Substitutions in a nanobody designed against a Thermaceae heat-shock protein

The target was a heat-shock protein from Thermaceae, possibly a single domain of it. Its site consisted of strands and adjoining loops, mixing hydrophobic side chains with many glutamates.

Target sequence: MLEPLDRLETLRKLRELQRRLAELTYQLTGEEVAAWAPPVDVLEEEEAYVLLVDVPGVRPEDLELLEEGSVLTLAGVRHPLPGTYLQEERPYGVFRRTLHLPGPVEEGSAKATLRNGVLEIRLKKAPAKALPL

Starting nanobody: EVQLQESGGGLVQAGGSLRLSCAASGSIPAGSRTGWYRQAPGKQREVVAVIKPFGSTKYVDSVKGRFTISRDNAKNTVYLQMNSLKPEDTAVYYCNVKSFFEGVPDEWGKGTLVTVSS

Predicted starting complex, target first:
Amino acid sequence: MLEPLDRLETLRKLRELQRRLAELTYQLTGEEVAAWAPPVDVLEEEEAYVLLVDVPGVRPEDLELLEEGSVLTLAGVRHPLPGTYLQEERPYGVFRRTLHLPGPVEEGSAKATLRNGVLEIRLKKAPAKALPL
Amino acid sequence: EVQLQESGGGLVQAGGSLRLSCAASGSIPAGSRTGWYRQAPGKQREVVAVIKPFGSTKYVDSVKGRFTISRDNAKNTVYLQMNSLKPEDTAVYYCNVKSFFEGVPDEWGKGTLVTVSS
Repeated sequence: MLEPLDRLETLRKLRELQRRLAELTYQLTGEEVAAWAPPVDVLEEEEAYVLLVDVPGVRPEDLELLEEGSVLTLAGVRHPLPGTYLQEERPYGVFRRTLHLPGPVEEGSAKATLRNGVLEIRLKKAPAKALPL
Repeated sequence: EVQLQESGGGLVQAGGSLRLSCAASGSIPAGSRTGWYRQAPGKQREVVAVIKPFGSTKYVDSVKGRFTISRDNAKNTVYLQMNSLKPEDTAVYYCNVKSFFEGVPDEWGKGTLVTVSS
């Protein structure tokens, strides 16, 4: 059954406010504000980190990876299906997830596959920067 | 498989400007970054500028403020606007495309020569 009308109206108002804030932020700074963040698992292998990211409905052309040292940023967009919504719980729009890995990765080494709405990303480990001895 | 063709190189006096173009034979694969690299005589090839799928850019320090990478997706073309050129910018400039998706091969252009005289 549909949610009560006042609850649906409240959720719609919240989403509209979030969208307006993102638009104003972009107009002032040129940076998009993420509307949601996908769940992520991080696994460690001997020579790699493996990320599993739940992004159902996200197309390959709507994804970006940024690698710098031990920091990985996953960004993208999920487009809503047009229509008149009776219930609207799935997040959509710009997403971002920033992860601090246990160690640095080789820049440009990412290998990704998108299957069944799960993005699998493999990153080769890099040597840690030398410390003074 | 995308083929890349650079153009816009040539001879220019120090302080001048050039715009390089890298035209792709078709749509750039999903997850691709496009970059400009250069190789001066007797030197190793080095990265100059990179533009990532959502438009984030990165530059080597020696060209910051003078070079601008940009993209026209409708034309499948990436540009390098080079201003305030110096003799040390003399090199063969190469375009490169690399996708983070598995199974998409890296692609290189054949290069275009830029000579900056003083």

All structures were modeled, and every effect on binding is a prediction drawn from them. Residues are numbered sequentially along each chain, without an antibody numbering scheme. Each candidate was made from and compared with the reference, the best design so far.

The first candidate carried K58Q and F100M. Binder Lys58 in CDR2 had formed a salt bridge with target Glu107, and Phe100 in CDR3 had rested on the target strand from Leu63 to Leu65. As a result of the pair, much predicted affinity was lost. No reliable pose emerged, possibly because the salt bridge was removed.

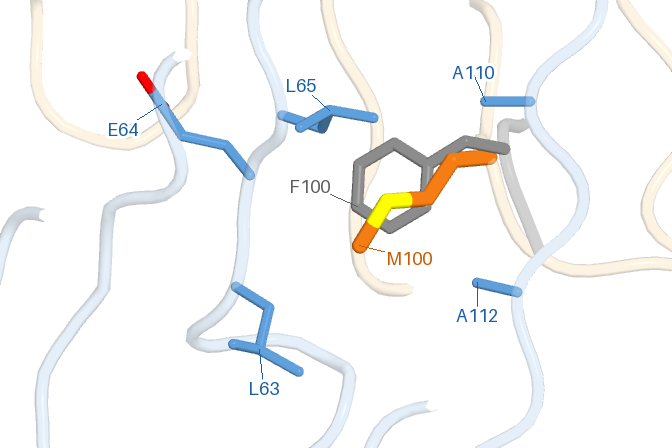
F100M beside target Leu63, Leu65 and Ala112, with the old side chain gray, the new one orange and target residues blue. The close-ups each come from a single predicted structure, whose polar contacts are dashed; some don't hold up in repeat predictions, and the text doesn't count them.

The next combined F54Y, F101M and E102M. Binder Phe54 in CDR2 had contacted target Asp62, Leu63, Glu64 and Gly76, while in CDR3 Phe101 met target Pro60 and Ala112, and Glu102 met target Ala112 and Thr113. Much weaker binding was computed. The modeled complex was too uncertain to show why.

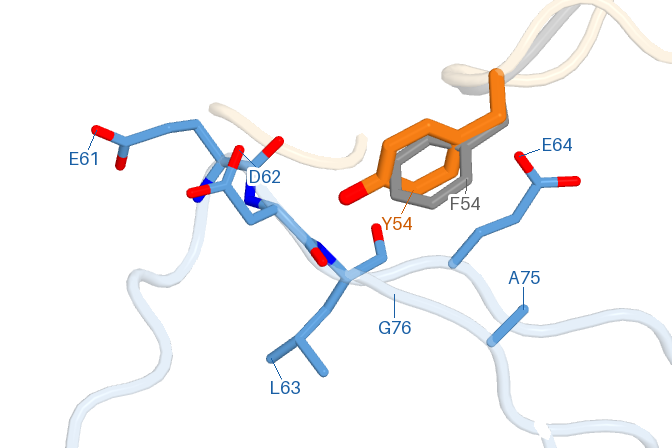
F54Y laid onto the reference pose, near target Asp62, Glu64 and Gly76.

K52T and F100W replaced binder Lys52, which lay against target Glu64 and Leu66, and Phe100, which touched the same strand. The change seemed to help predicted binding, and this candidate became the reference. Thr52 hydrogen-bonded to target Glu64, Trp100 extended to target Ala110, and binder Arg33 gained a salt bridge with target Glu67. Both the polar contacts and the broader ring may have contributed.

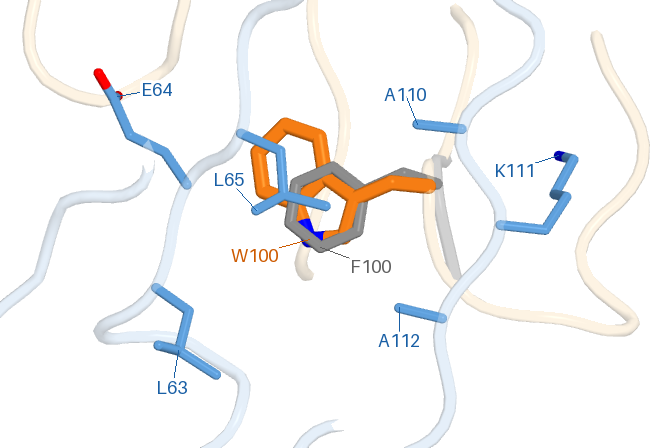
F100W with target Leu63, Leu65 and Ala110.

R33P, K58D and K98R were examined together. Binder Arg33 in CDR1 had paired with target Glu67 and Glu107, Lys58 had shared Glu107, and Lys98 in CDR3 had touched target Gly108. Predicted binding was greatly diminished, with no dependable pose. Removing two positive charges and adding a negative one probably suited this acidic patch poorly.

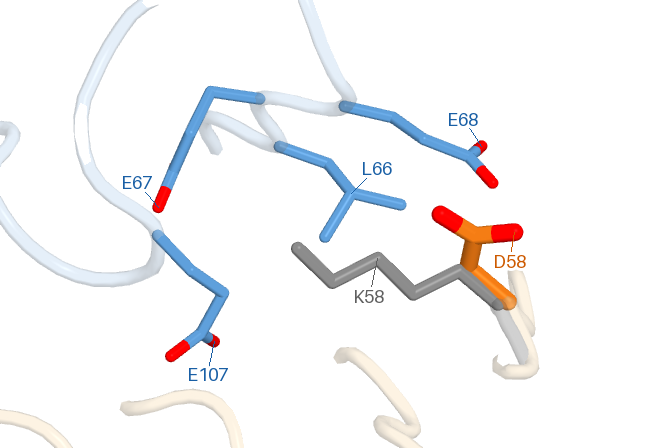
K58D laid onto the reference pose, near target Glu67, Glu68 and Glu107.

P53M and F54Y altered binder Pro53, which grazed target Glu64, and Phe54, whose contacts now included target Ala75. With these substitutions, predicted affinity fell. Met53 made glancing contact, and Tyr54 retained only target Glu64, suggesting that its hydroxyl fitted poorly.

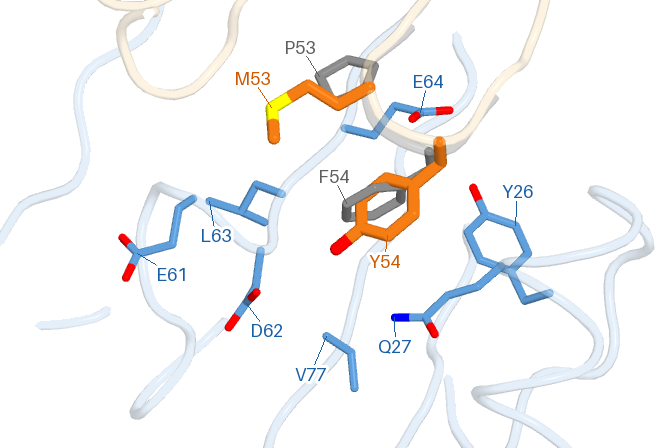
F54Y and P53M with target Glu61, Asp62 and Glu64.

F54H and F101M replaced the binder rings beside target Gly76 and Pro60, respectively. The computed outcome was much weaker binding. His54 added a hydrogen bond to target Glu64 but left Leu63, Ala75 and Gly76, while Met101 only brushed the target. The new bond apparently did not offset the lost packing.

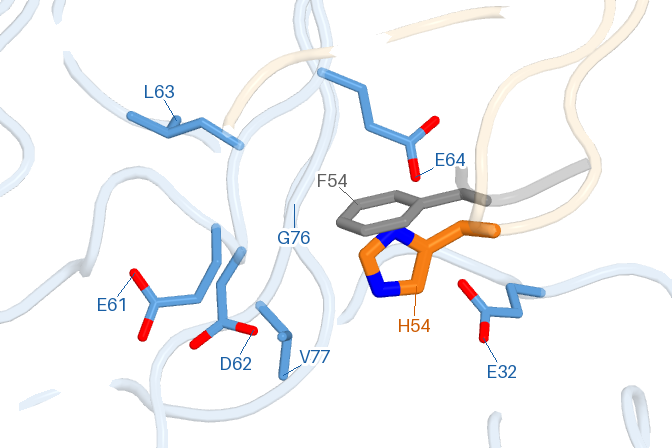
F54H with target Asp62, Glu64 and Gly76.

V50R, W100V and D106Y came next. Binder Trp100 had covered target Leu63 to Leu65 and Ala110, whereas Val50 scarcely reached target Leu66 and Glu107, and Asp106 skimmed target Lys111. The change seemed to hurt predicted binding badly, and no convincing pose was found. Valine may have been too short for position 100, although the other substitutions could also have interfered.

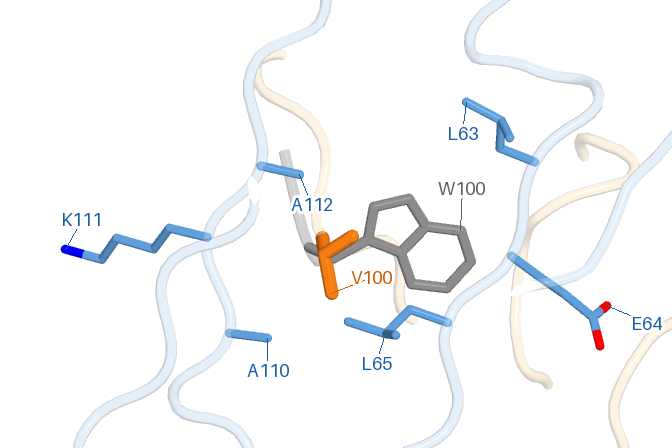
W100V with target Leu63, Leu65 and Ala110.

F54Y was then examined with D106I, altering the binder ring beside target Ala75 and Gly76 and the marginal contact with target Lys111. Expected binding was sharply diminished, and the nanobody could not be placed reliably. This cast further suspicion on Tyr54 without isolating it.

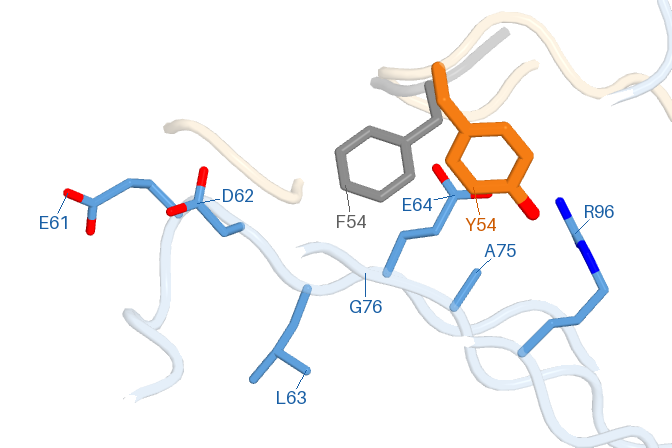
F54Y laid onto the reference pose, near target Glu64, Ala75 and Gly76.

F101L and V104A changed CDR3, where Phe101 rested on target Pro60 and Ala112 and Val104 grazed target Lys111. Predicted affinity was neither appreciably gained nor lost, and the reference was kept. Leu101 made lighter contact, but Ala104 formed a backbone hydrogen bond to target Lys111 and binder Trp100 reached target Pro60, perhaps compensating.

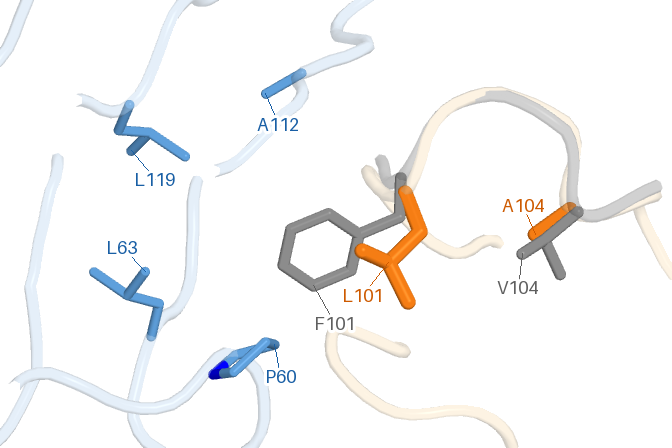
F101L and V104A with target Pro60, Ala112 and Leu119.

F54D and K58E replaced the binder ring against target Asp62 to Glu64 and the lysine paired with target Glu107. Far weaker binding was computed, with no trustworthy pose. The new carboxylates were probably repelled by the target's own.

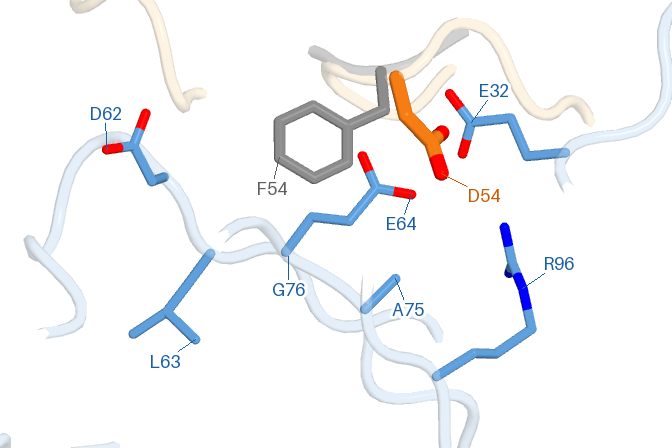
F54D laid onto the reference pose, near target Glu32, Asp62 and Glu64.

F54V and W100H exchanged two binder aromatics that both touched target Leu63 and Glu64. The change seemed to hurt greatly in the prediction, leaving the pose unresolved. Short valine and polar histidine likely covered too little hydrophobic surface.

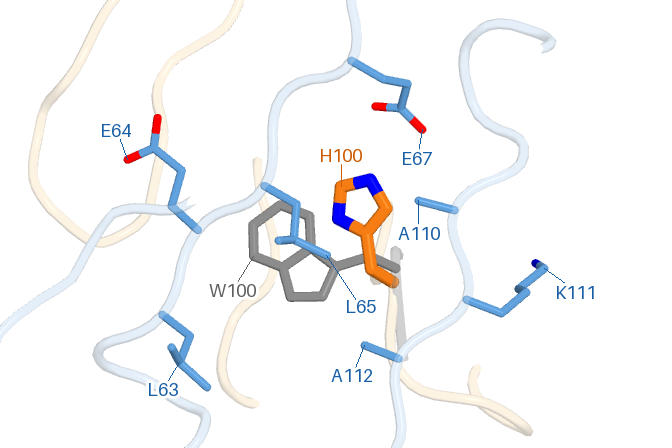
W100H with target Leu63, Leu65 and Ala112.

S56L and S99W were examined next. Binder Ser56 in CDR2 had hydrogen-bonded to target Glu64, and the Ser99 backbone in CDR3 to target Lys111. Predicted binding was diminished. Leu56 lay against target Glu64, Leu66 and Thr73, but Trp99 found no stable contact, a loss that may have outweighed the new packing.

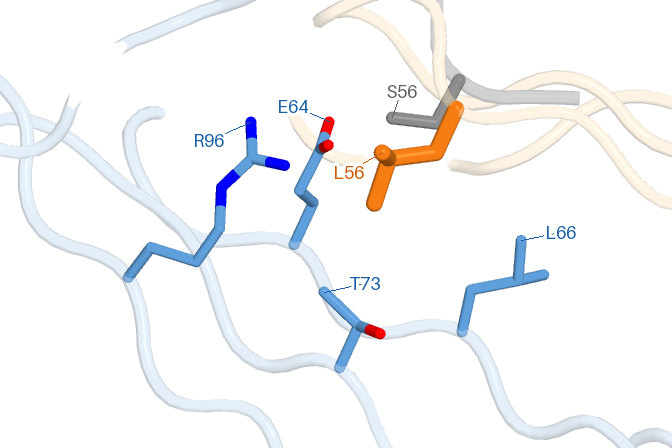
S56L with target Glu64, Leu66 and Thr73.

R33F and K98H replaced the binder arginine bridging target Glu67 and Glu107 and the lysine against target Gly108. As a result, much predicted affinity was lost. No credible pose remained, again suggesting a need for positive charge here.

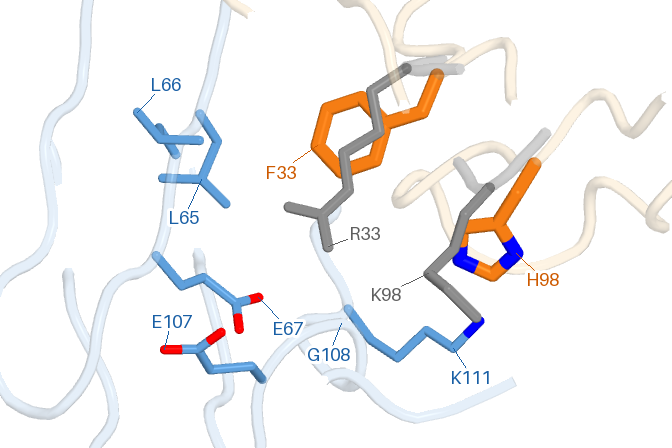
R33F and K98H with target Glu67, Glu107 and Gly108.

S56M and F101L altered the binder serine bonded to target Glu64 and the ring on target Pro60 and Ala112. Much tighter binding was computed, and this candidate became the reference. Met56 spread across target Glu64, Leu66, Thr73 and Ala75, and binder Lys64 gained a salt bridge with target Glu68. Leu101 again made little contact, so the added packing at position 56 may have mattered, though neither substitution was tested alone.

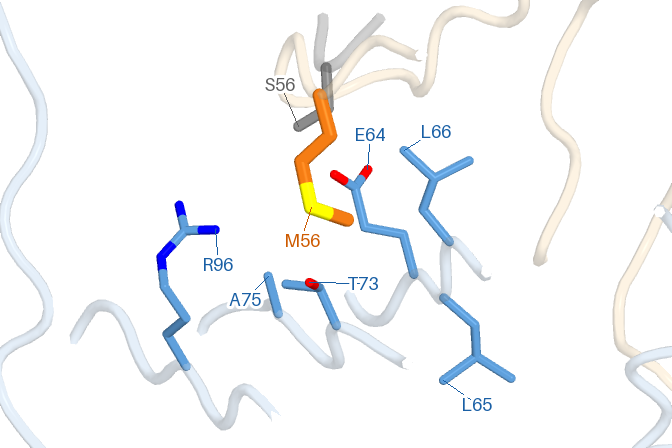
S56M with target Glu64, Leu66, Thr73 and Ala75.

F54L, W100M and L101F followed. Binder Phe54 had touched target Asp62, Glu64, Ala75 and Gly76; Trp100 had covered target Pro60, Leu63, Leu65, Ala112 and Leu119; and Leu101 had skimmed that patch. The change seemed to help predicted binding and was carried forward. Leu54 traded target Asp62 for Glu32 and Val77, Met100 reached target Ile121, and Phe101 settled on target Pro60, Ala112 and Leu119. Flexible methionine and the restored ring may have shared this hydrophobic patch more effectively. Met100's presence here also pointed toward K58Q in the first candidate's decline, although the backgrounds differed.

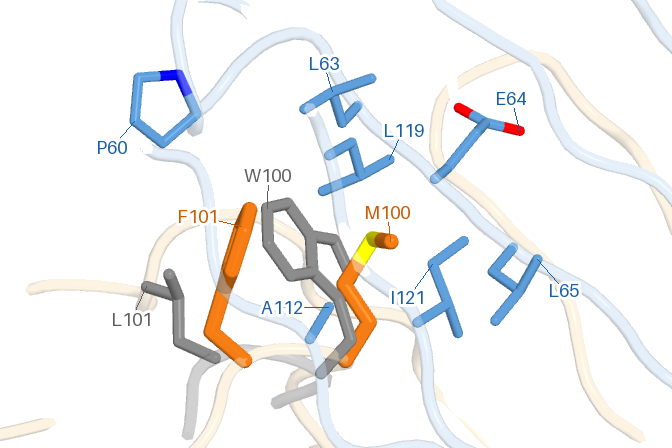
W100M and L101F with target Pro60, Leu65, Leu119 and Ile121.

This candidate was the best overall, differing from the start by K52T, F54L, S56M and F100M. Its interface was modeled with confidence, and its predicted binding was far better than the starting nanobody's.

Final nanobody: EVQLQESGGGLVQAGGSLRLSCAASGSIPAGSRTGWYRQAPGKQREVVAVITPLGMTKYVDSVKGRFTISRDNAKNTVYLQMNSLKPEDTAVYYCNVKSMFEGVPDEWGKGTLVTVSS

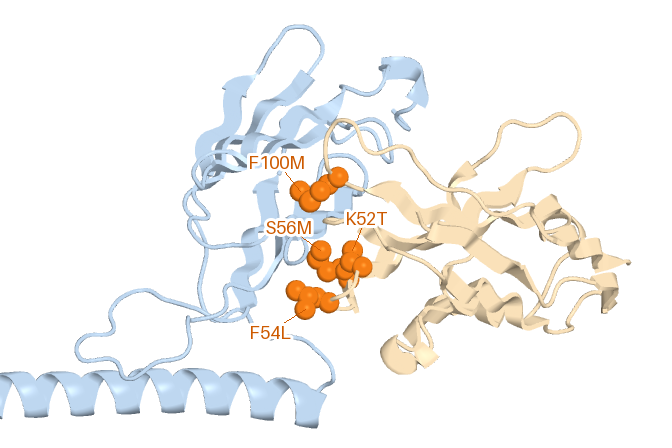
The final complex, with the target pale blue, the binder pale orange and side chains differing from the start as orange spheres.

The predictions, all from combined substitutions, favored positive charge at binder positions 33 and 58, facing target Glu67 and Glu107. In CDR2 they favored threonine at 52 to hydrogen-bond with target Glu64, leucine or phenylalanine at 54, and methionine at 56 across target Leu66, Thr73 and Ala75. In CDR3 they favored methionine or tryptophan at 100 and phenylalanine or leucine at 101, with the backbones of 100 and 102 hydrogen-bonded to target Ala112. They disfavored combinations that removed those positive charges, set acids against the target's acids, put polar or short side chains at 54 or 100, or placed tryptophan at 99.